The target is an AraC effector-binding domain-containing protein from Thalassotalea marina.

Target sequence: MPIEQEKFTVSIINLPDIQVATLRHIGDPNNVMTTVGKFIEWRRQYHTPPSVSDTYNLLYADPDDVEPQDYQFDICAQTDQPIENQDYGVFTQKIAGGRYAMLKFTGPDSQLSYPLSYLYGTWLEQQGHELRDAPCVIKRIKMFPDVPHHLTEIEILLPIN

Starting binder sequence: DEDEEDFDELLKKFEKELKKLLEEDGDDEDLKILKDAFSDFDFYMWLYWQFLEVGKFTYYIGNYEITVDGGDITIRKRDR

In silico complex, binder last:
Amino acid sequence: MPIEQEKFTVSIINLPDIQVATLRHIGDPNNVMTTVGKFIEWRRQYHTPPSVSDTYNLLYADPDDVEPQDYQFDICAQTDQPIENQDYGVFTQKIAGGRYAMLKFTGPDSQLSYPLSYLYGTWLEQQGHELRDAPCVIKRIKMFPDVPHHLTEIEILLPIN
Amino acid sequence: DEDEEDFDELLKKFEKELKKLLEEDGDDEDLKILKDAFSDFDFYMWLYWQFLEVGKFTYYIGNYEITVDGGDITIRKRDR
């Protein structure tokens, strides 16, 4: 098949507000993993591993559409209690509830452009939904090493009106 | 921070070993998967967590065995 058509199943769901402890990366997208490391140190020290607190990422912009110093990427862990930790820079925010387009994707992060391009470029246009002024949410469902690298699973949650 | 610098050195050793293996077999699919994994959020998170907790572990991707022991890393192809 010389050209493969990208197809993904998208569901419309309603989410409650989700309270998350957050470490915000602002700066060069190539340095995001440094921020990930700092958040992991915080999670380990304060006993919030992925097994007890769901992991989320918040996407605010395509890295190609903003200056590197303005790129933002939020790394989040669900929490039942507000948390502020000035030494790590961790703060609490809410992922706003409401309607979301949900796309479940199995595969590595290097292939995320495919489902994201489908959602933003095809699905929204065909369905006529409007985006809310809120970040795209990645919920990490099945993570390495619980599954092999090629079987990791996320929910891509696009906030719609 | 000291742990982050030590982890960065480990990653440089890994990249050096991986580059050497890819020069020997640039079409090996398992090596390509291993190279790609370091860009994944969850693989990086797990690897750094293991480095912080014990600093000594072994993992498999396809036919490759990856061993981390302190500041050293070994990638070996399993032929059996």

All structures and outcomes here are computed predictions, with nothing measured in the lab.

## Candidate 1

Q: Would the A37H/D42L variant be predicted to bind better or worse than the starting design?

A: Worse, so the starting design remains the current lead. Binder A37, in helix 2, rests against target H149, while D42, in helix 3, touches target M143 and hydrogen-bonds to the backbone of F144. Leucine cannot make that bond and histidine may crowd H149, but the variant's placement is too uncertain to tell.

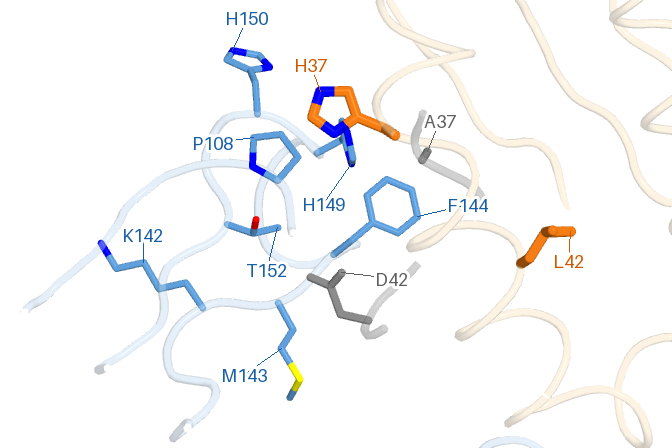
A37H/D42L laid onto the earlier pose near target M143, F144 and H149, with old side chains gray, new ones orange and target residues blue. These views use one predicted model apiece and draw its polar contacts as dashes; the text goes by what most predictions agree on, which may be fewer bonds.

## Candidate 2

Q: Does E4F/I61M reduce the binder's predicted affinity?

A: No, it seems to rise sharply, and this becomes the current lead. In helix 1, E4 only grazes target T34, whereas F4 lies against T34 and G37. Glycine leaves an exposed patch of helix that a flat ring can plausibly cover. In strand 1, M61 brushes target F144 and H149, where I61 has no lasting contact. Either change could contribute.

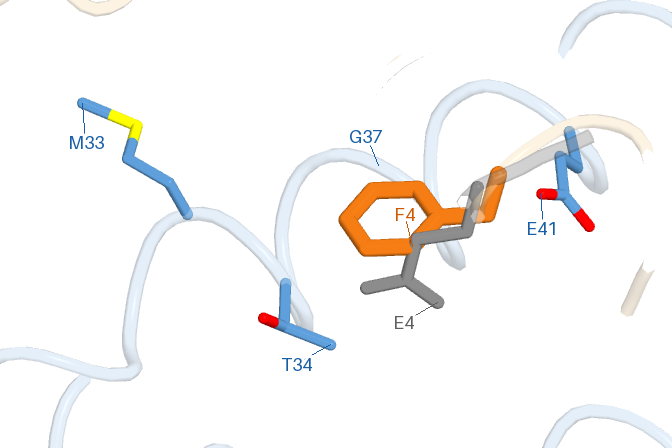
E4F beside target T34 and G37.

## Candidate 3

Q: Does I33E/D36E/W46F retain, exceed or fall short of the current lead's predicted binding?

A: It falls short and is dropped. In helix 2, E33 stays against target H149 and adds a hydrogen bond to H150. E36 keeps the hydrogen bond to target S110, loses the one to H149 and reaches P108. In helix 3, F46 meets target F144 and P145 as tryptophan does, and binder Y59 settles against F144. The smaller ring at 46 may cover less surface, but the contacts offer no clear explanation.

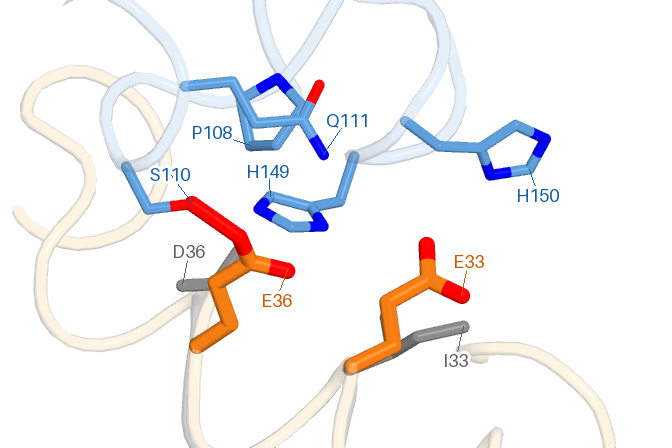
I33E/D36E near target P108, S110, H149 and H150.

## Candidate 4

Q: Would F4M/E53Q be expected to bind better or worse than the current lead?

A: Far worse. The lead has F4 over target T34 and G37, and E53, in helix 3, forms a salt bridge with target R44. The variant gives up both the ring and the negative charge, and has no reliable placement. Either loss could be responsible.

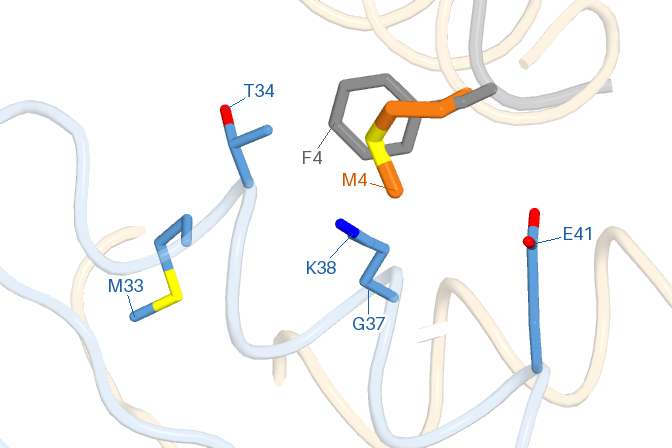
F4M near target T34, G37 and E41.

## Candidate 5

Q: Does E53R/Y59N lower the predicted affinity?

A: Yes, it seems to fall steeply, and the binder's position becomes uncertain. Arginine at 53 replaces the partner of target R44 with a like charge, which probably repels it. Asparagine at 59 also removes a strand 1 ring that lightly touches target F144.

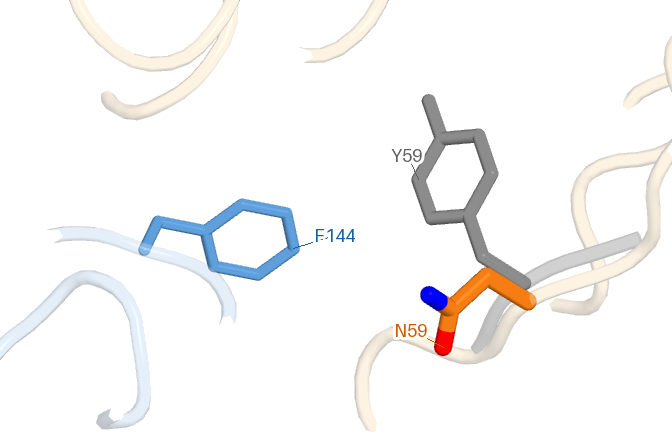
Y59N laid onto the earlier pose beside target F144.

## Candidate 6

Q: Is F41S/W49E predicted to retain, exceed or fall short of the current lead's binding?

A: It falls far short, with no convincing fit. Both changes are in helix 3. F41 nestles among target V36, T55, N57, I75 and R140, while W49 spreads over target I40, R43, R44, P49 and P50. Serine and glutamate likely leave much of this surface uncovered.

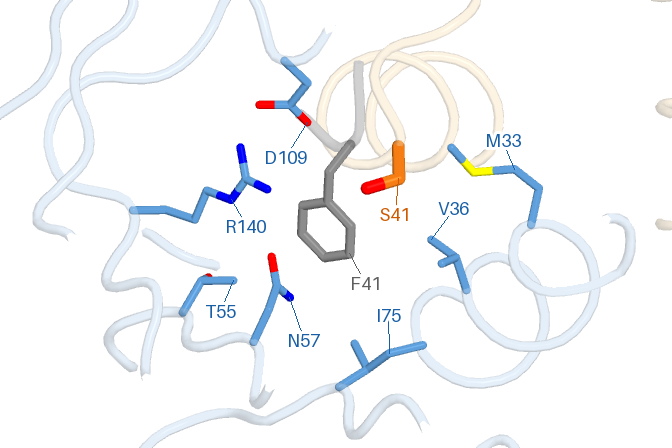
F41S laid onto the earlier pose among target V36, T55, N57, I75 and R140.

## Candidate 7

Q: Would F4S/Y44L/E53Q be modelled to bind better or worse than the current lead?

A: Much worse, and it cannot be placed reliably. Binder Y44, in helix 3, leans on target M33 and V36 and hydrogen-bonds to the M33 backbone. Leucine keeps the greasy character but lacks the hydroxyl. The ring at 4 and the salt bridge to target R44 go too, so the cause cannot be singled out.

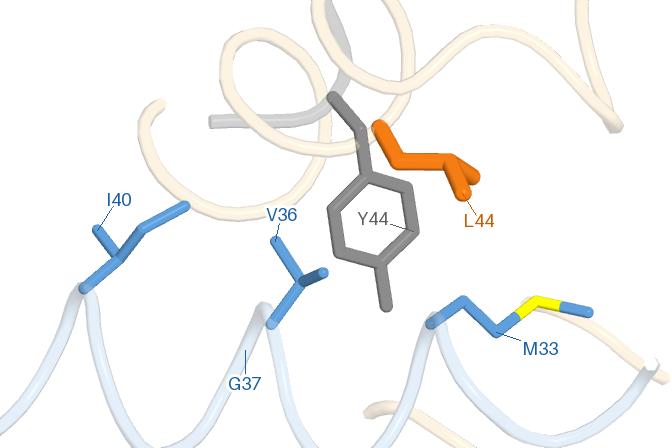
Y44L beside target M33 and V36.

## Candidate 8

Q: Does F41N/L52F weaken predicted binding?

A: Yes, greatly, leaving no trustworthy arrangement. Asparagine is small and polar for the pocket that F41 fills beside target V36 and I75. Further along helix 3, L52 lies against target R44, where phenylalanine may fit less well. Poor pocket filling is a plausible cause, shared with candidate 6.

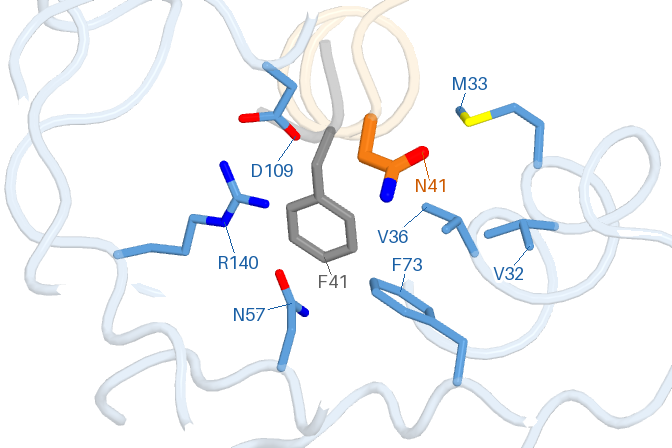
F41N near target V36, N57 and R140.

## Candidate 9

Q: Does D42Y/W46F retain, exceed or fall short of the current lead's computed binding?

A: It falls well short, and its placement is doubtful. Tyrosine puts a bulky ring where the short D42 hydrogen-bonds to the backbone of target F144, and F46 offers less surface to target F144 and P145. W46F still allows a defined interface in candidate 3, which casts suspicion on D42Y without isolating it.

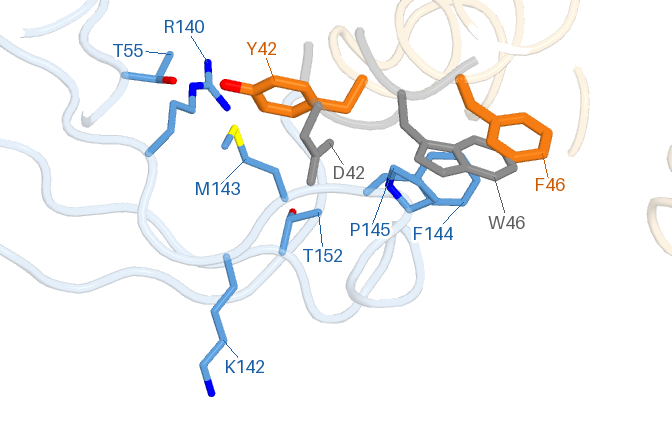
D42Y/W46F near target M143, F144 and P145.

## Candidate 10

Q: Would D1W/F4I/Y48V be predicted to bind better or worse than the current lead?

A: Worse. W1 removes a negative charge near target E41 but finds no stable contact. I4 touches target G37 and E41, with its backbone hydrogen-bonding to E41, but loses T34. In helix 3, V48 keeps target G37 and I40 while losing tyrosine's contact and hydrogen bond with E41. Binder D42 and Y59 gain contact with target T152 and F144 respectively, apparently too little to offset the smaller side chains at 4 and 48.

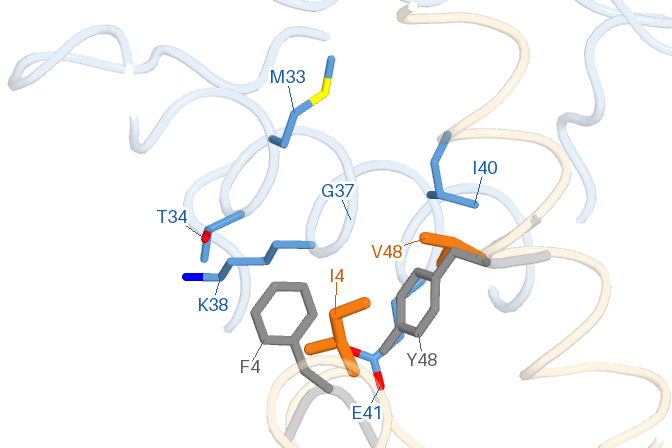
F4I/Y48V along target T34, G37, I40 and E41.

## Candidate 11

Q: Does W49Q/L52Q/M61H reduce the expected affinity?

A: Yes, it seems to drop heavily, with no dependable fit. Glutamines replace the broad W49 ring, which reaches from target I40 to P50, and the leucine beside target R44. Losing this hydrophobic cover probably matters more than altering M61, which only skims target F144 and H149.

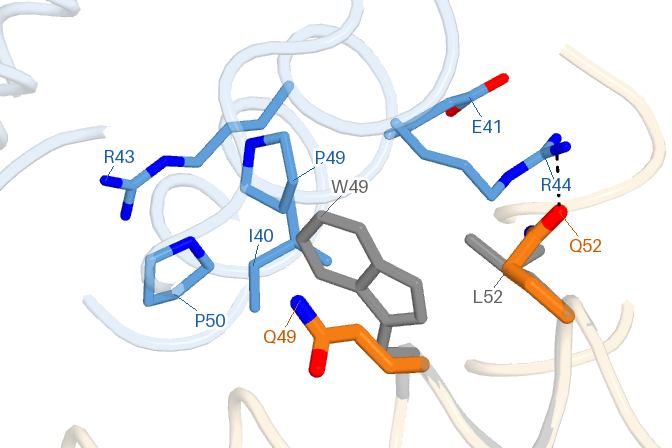
W49Q/L52Q near target I40, R43, R44, P49 and P50.

## Candidate 12

Q: Is A37E/F43Y/W46M predicted to retain, exceed or fall short of the current lead's binding?

A: It falls far short and has no settled position. Binder F43 and W46 both meet target F144, and W46 also covers P145. The changes add a hydroxyl to one ring, remove the other, and put a larger, charged residue against target H149. Any of these could disturb the fit.

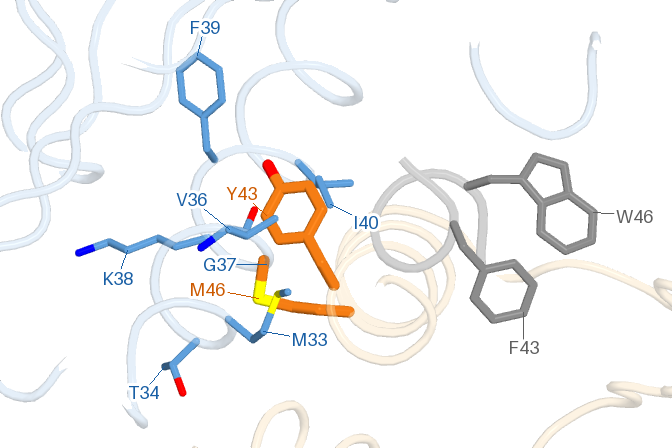
F43Y/W46M laid onto the earlier pose, with target M33, V36, G37 and I40 among the residues drawn.

## Candidate 13

Q: Would A37S/F41E be expected to bind better or worse than the current lead?

A: Far worse, with an unresolved placement. Serine is a modest change beside target H149. Glutamate at 41 could in principle pair with target R140, but it brings a charge close to V36, I75 and the acidic D109. Losing the hydrophobic ring again seems the likelier problem.

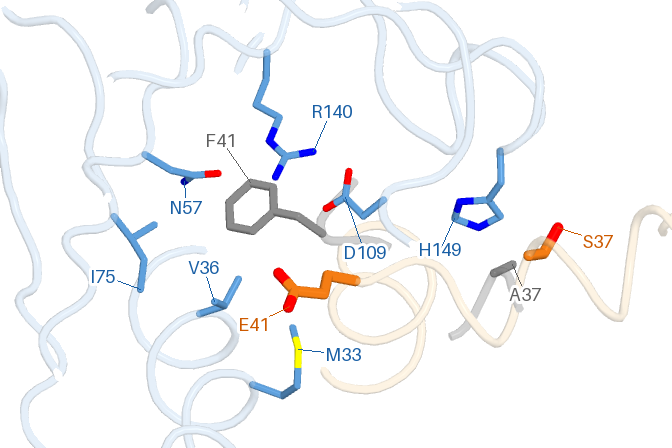
A37S/F41E near target V36, I75, D109, R140 and H149.

## Candidate 14

Q: Does I33E/D42N lower the predicted affinity?

A: No, it seems to increase, and this becomes the current lead. E33 touches target H149 and H150 and hydrogen-bonds to both the side chain and backbone of H150, which isoleucine's side chain cannot do. N42 stays against target M143, keeping aspartate's size without its charge, though the hydrogen bond to F144 is not seen here. Binder D40 loses its contact with target P108 and its hydrogen bond to H149. The new H150 bonds may help, but I33E also appears in the weaker candidate 3, so neither change earns sole credit.

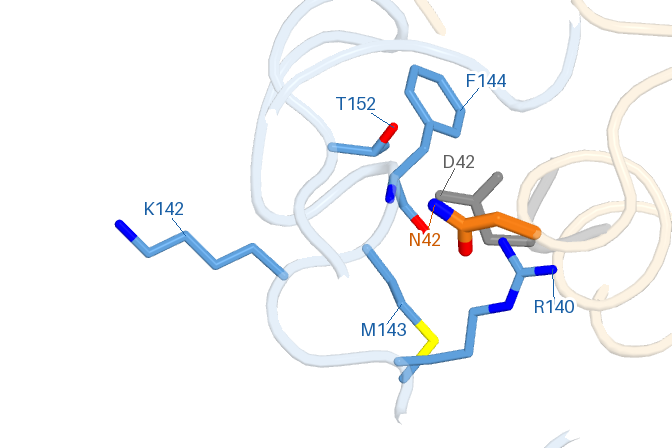
D42N beside target M143 and F144.

## Candidate 15

Q: Does D40E/E53K retain, exceed or fall short of the current lead's predicted binding?

A: It falls far short and cannot be positioned with confidence. D40, in the loop before helix 3, touches target H149 and hydrogen-bonds to the backbone of D109 despite their like charges. A longer side chain may spoil that geometry. K53, like arginine earlier, sets a positive charge beside target R44.

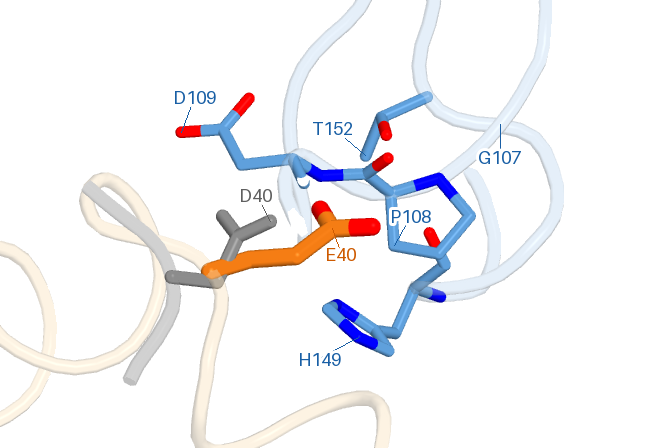
D40E laid onto the earlier pose near target P108, D109 and H149.

## Candidate 16

Q: Would D1S/D36E/Y59F be predicted to bind better or worse than the current lead?

A: Better, and it takes over as the current lead. At the binder's N-terminus, S1 replaces a like-charge encounter with target E41 by a hydrogen bond. E36 again keeps its bond to target S110 and trades H149 for P108. F59 keeps tyrosine's contact with target F144, while binder M61 loses its own. Relief of repulsion is a plausible benefit, though not isolated. With I33E and D36E now both in the lead, W46F looks the likelier liability in candidate 3.

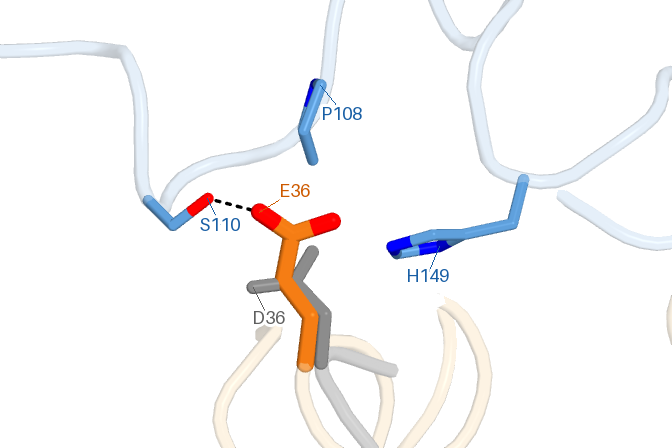
D36E beside target P108, S110 and H149.

## Candidate 17

Q: Does D3P/F41Q reduce the modelled affinity?

A: Yes, it seems to fall sharply. Q41 keeps target V36 and R140 and the backbone hydrogen bond to D109, and adds a hydrogen bond to N57, but loses T55 and I75. Binder M45 shifts from target P50 toward V36 and T55, N42 hydrogen-bonds to R140 instead of the F144 backbone, and S1 loses its bond to E41. The new polar contacts apparently cannot replace the ring. Position 3 makes no lasting target contact, though proline could alter the start of helix 1.

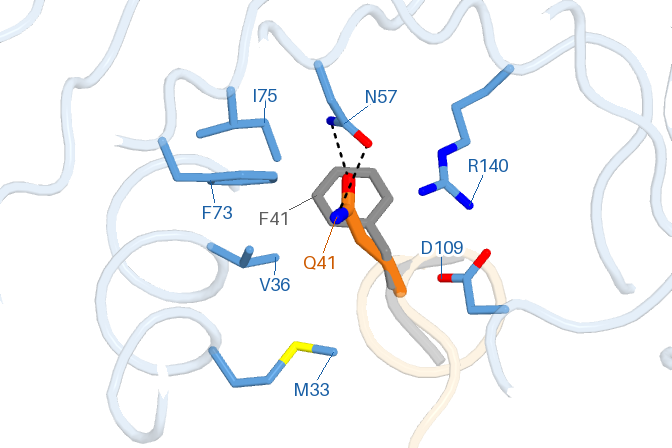
F41Q among target V36, N57, I75, D109 and R140.

## Candidate 18

Q: Is G26P/F41Q/Y60F predicted to retain, exceed or fall short of the current lead's binding?

A: It falls short and is dropped. Loop position 26 has no persistent target contact as glycine or proline, and strand position 60 only grazes target F144 with either ring. Q41 again touches target V36 and hydrogen-bonds to N57 and, through its backbone, D109, but loses T55, I75 and R140. F41Q is the change shared with candidate 17, which points to poorer pocket filling.

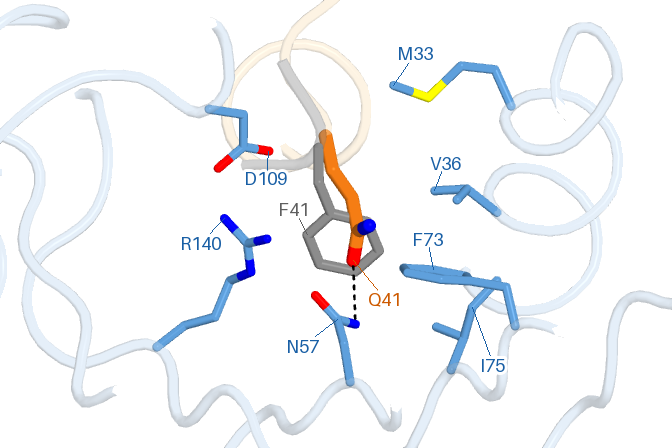
F41Q near target V36, N57, I75 and R140.

## What the predictions favor

The best design overall is candidate 16, carrying D1S/E4F/I33E/D36E/D42N/Y59F/I61M. It is predicted to bind far better than the starting design, with a confidently modelled interface.

Final binder sequence: SEDFEDFDELLKKFEKELKKLLEEDGDDEDLKELKEAFSDFNFYMWLYWQFLEVGKFTFYMGNYEITVDGGDITIRKRDR

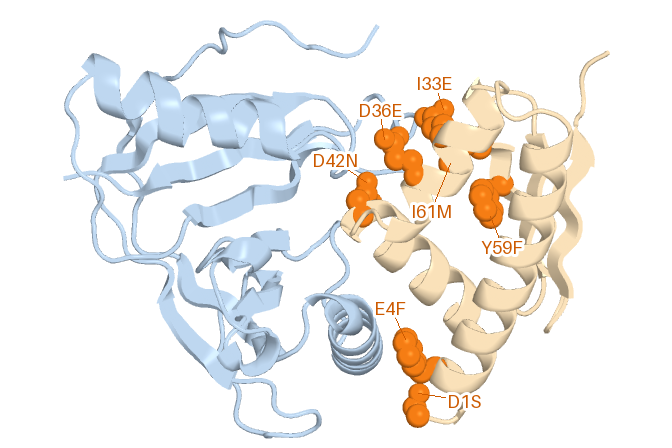
The final complex, with the target pale blue, the binder pale orange and side chains that differ from the start as orange spheres.

Changes always come in groups, so preferences at single positions are inferences. The predictions favor an interface carried by large hydrophobic side chains on binder helix 3. F41 fills the pocket around target V36 and I75, and every polar replacement tried accompanies a loss. M45 and W49 cover target I40 and P50, L52 lies against R44, and F43 and W46 meet F144. Y44 and Y48 combine ring contact with hydrogen bonds to target M33 and E41 respectively. Outside that helix, the favored design has aromatic F4 over target T34 and G37, and F59 against F144.

Around this core, the predictions favor well-matched polar groups on the binder: glutamate at 53 for target R44, at 33 for H150 and at 36 for S110, with neutral serine at 1 beside E41. Alanine at 37, aspartate at 40 and a short polar residue at 42 appear to suit the surface around target D109, M143 and H149.

The predictions argue against shrinking the interface rings, putting polar groups at 41 or 49, adding bulk at 42, or neutralizing or reversing the charge that faces target R44.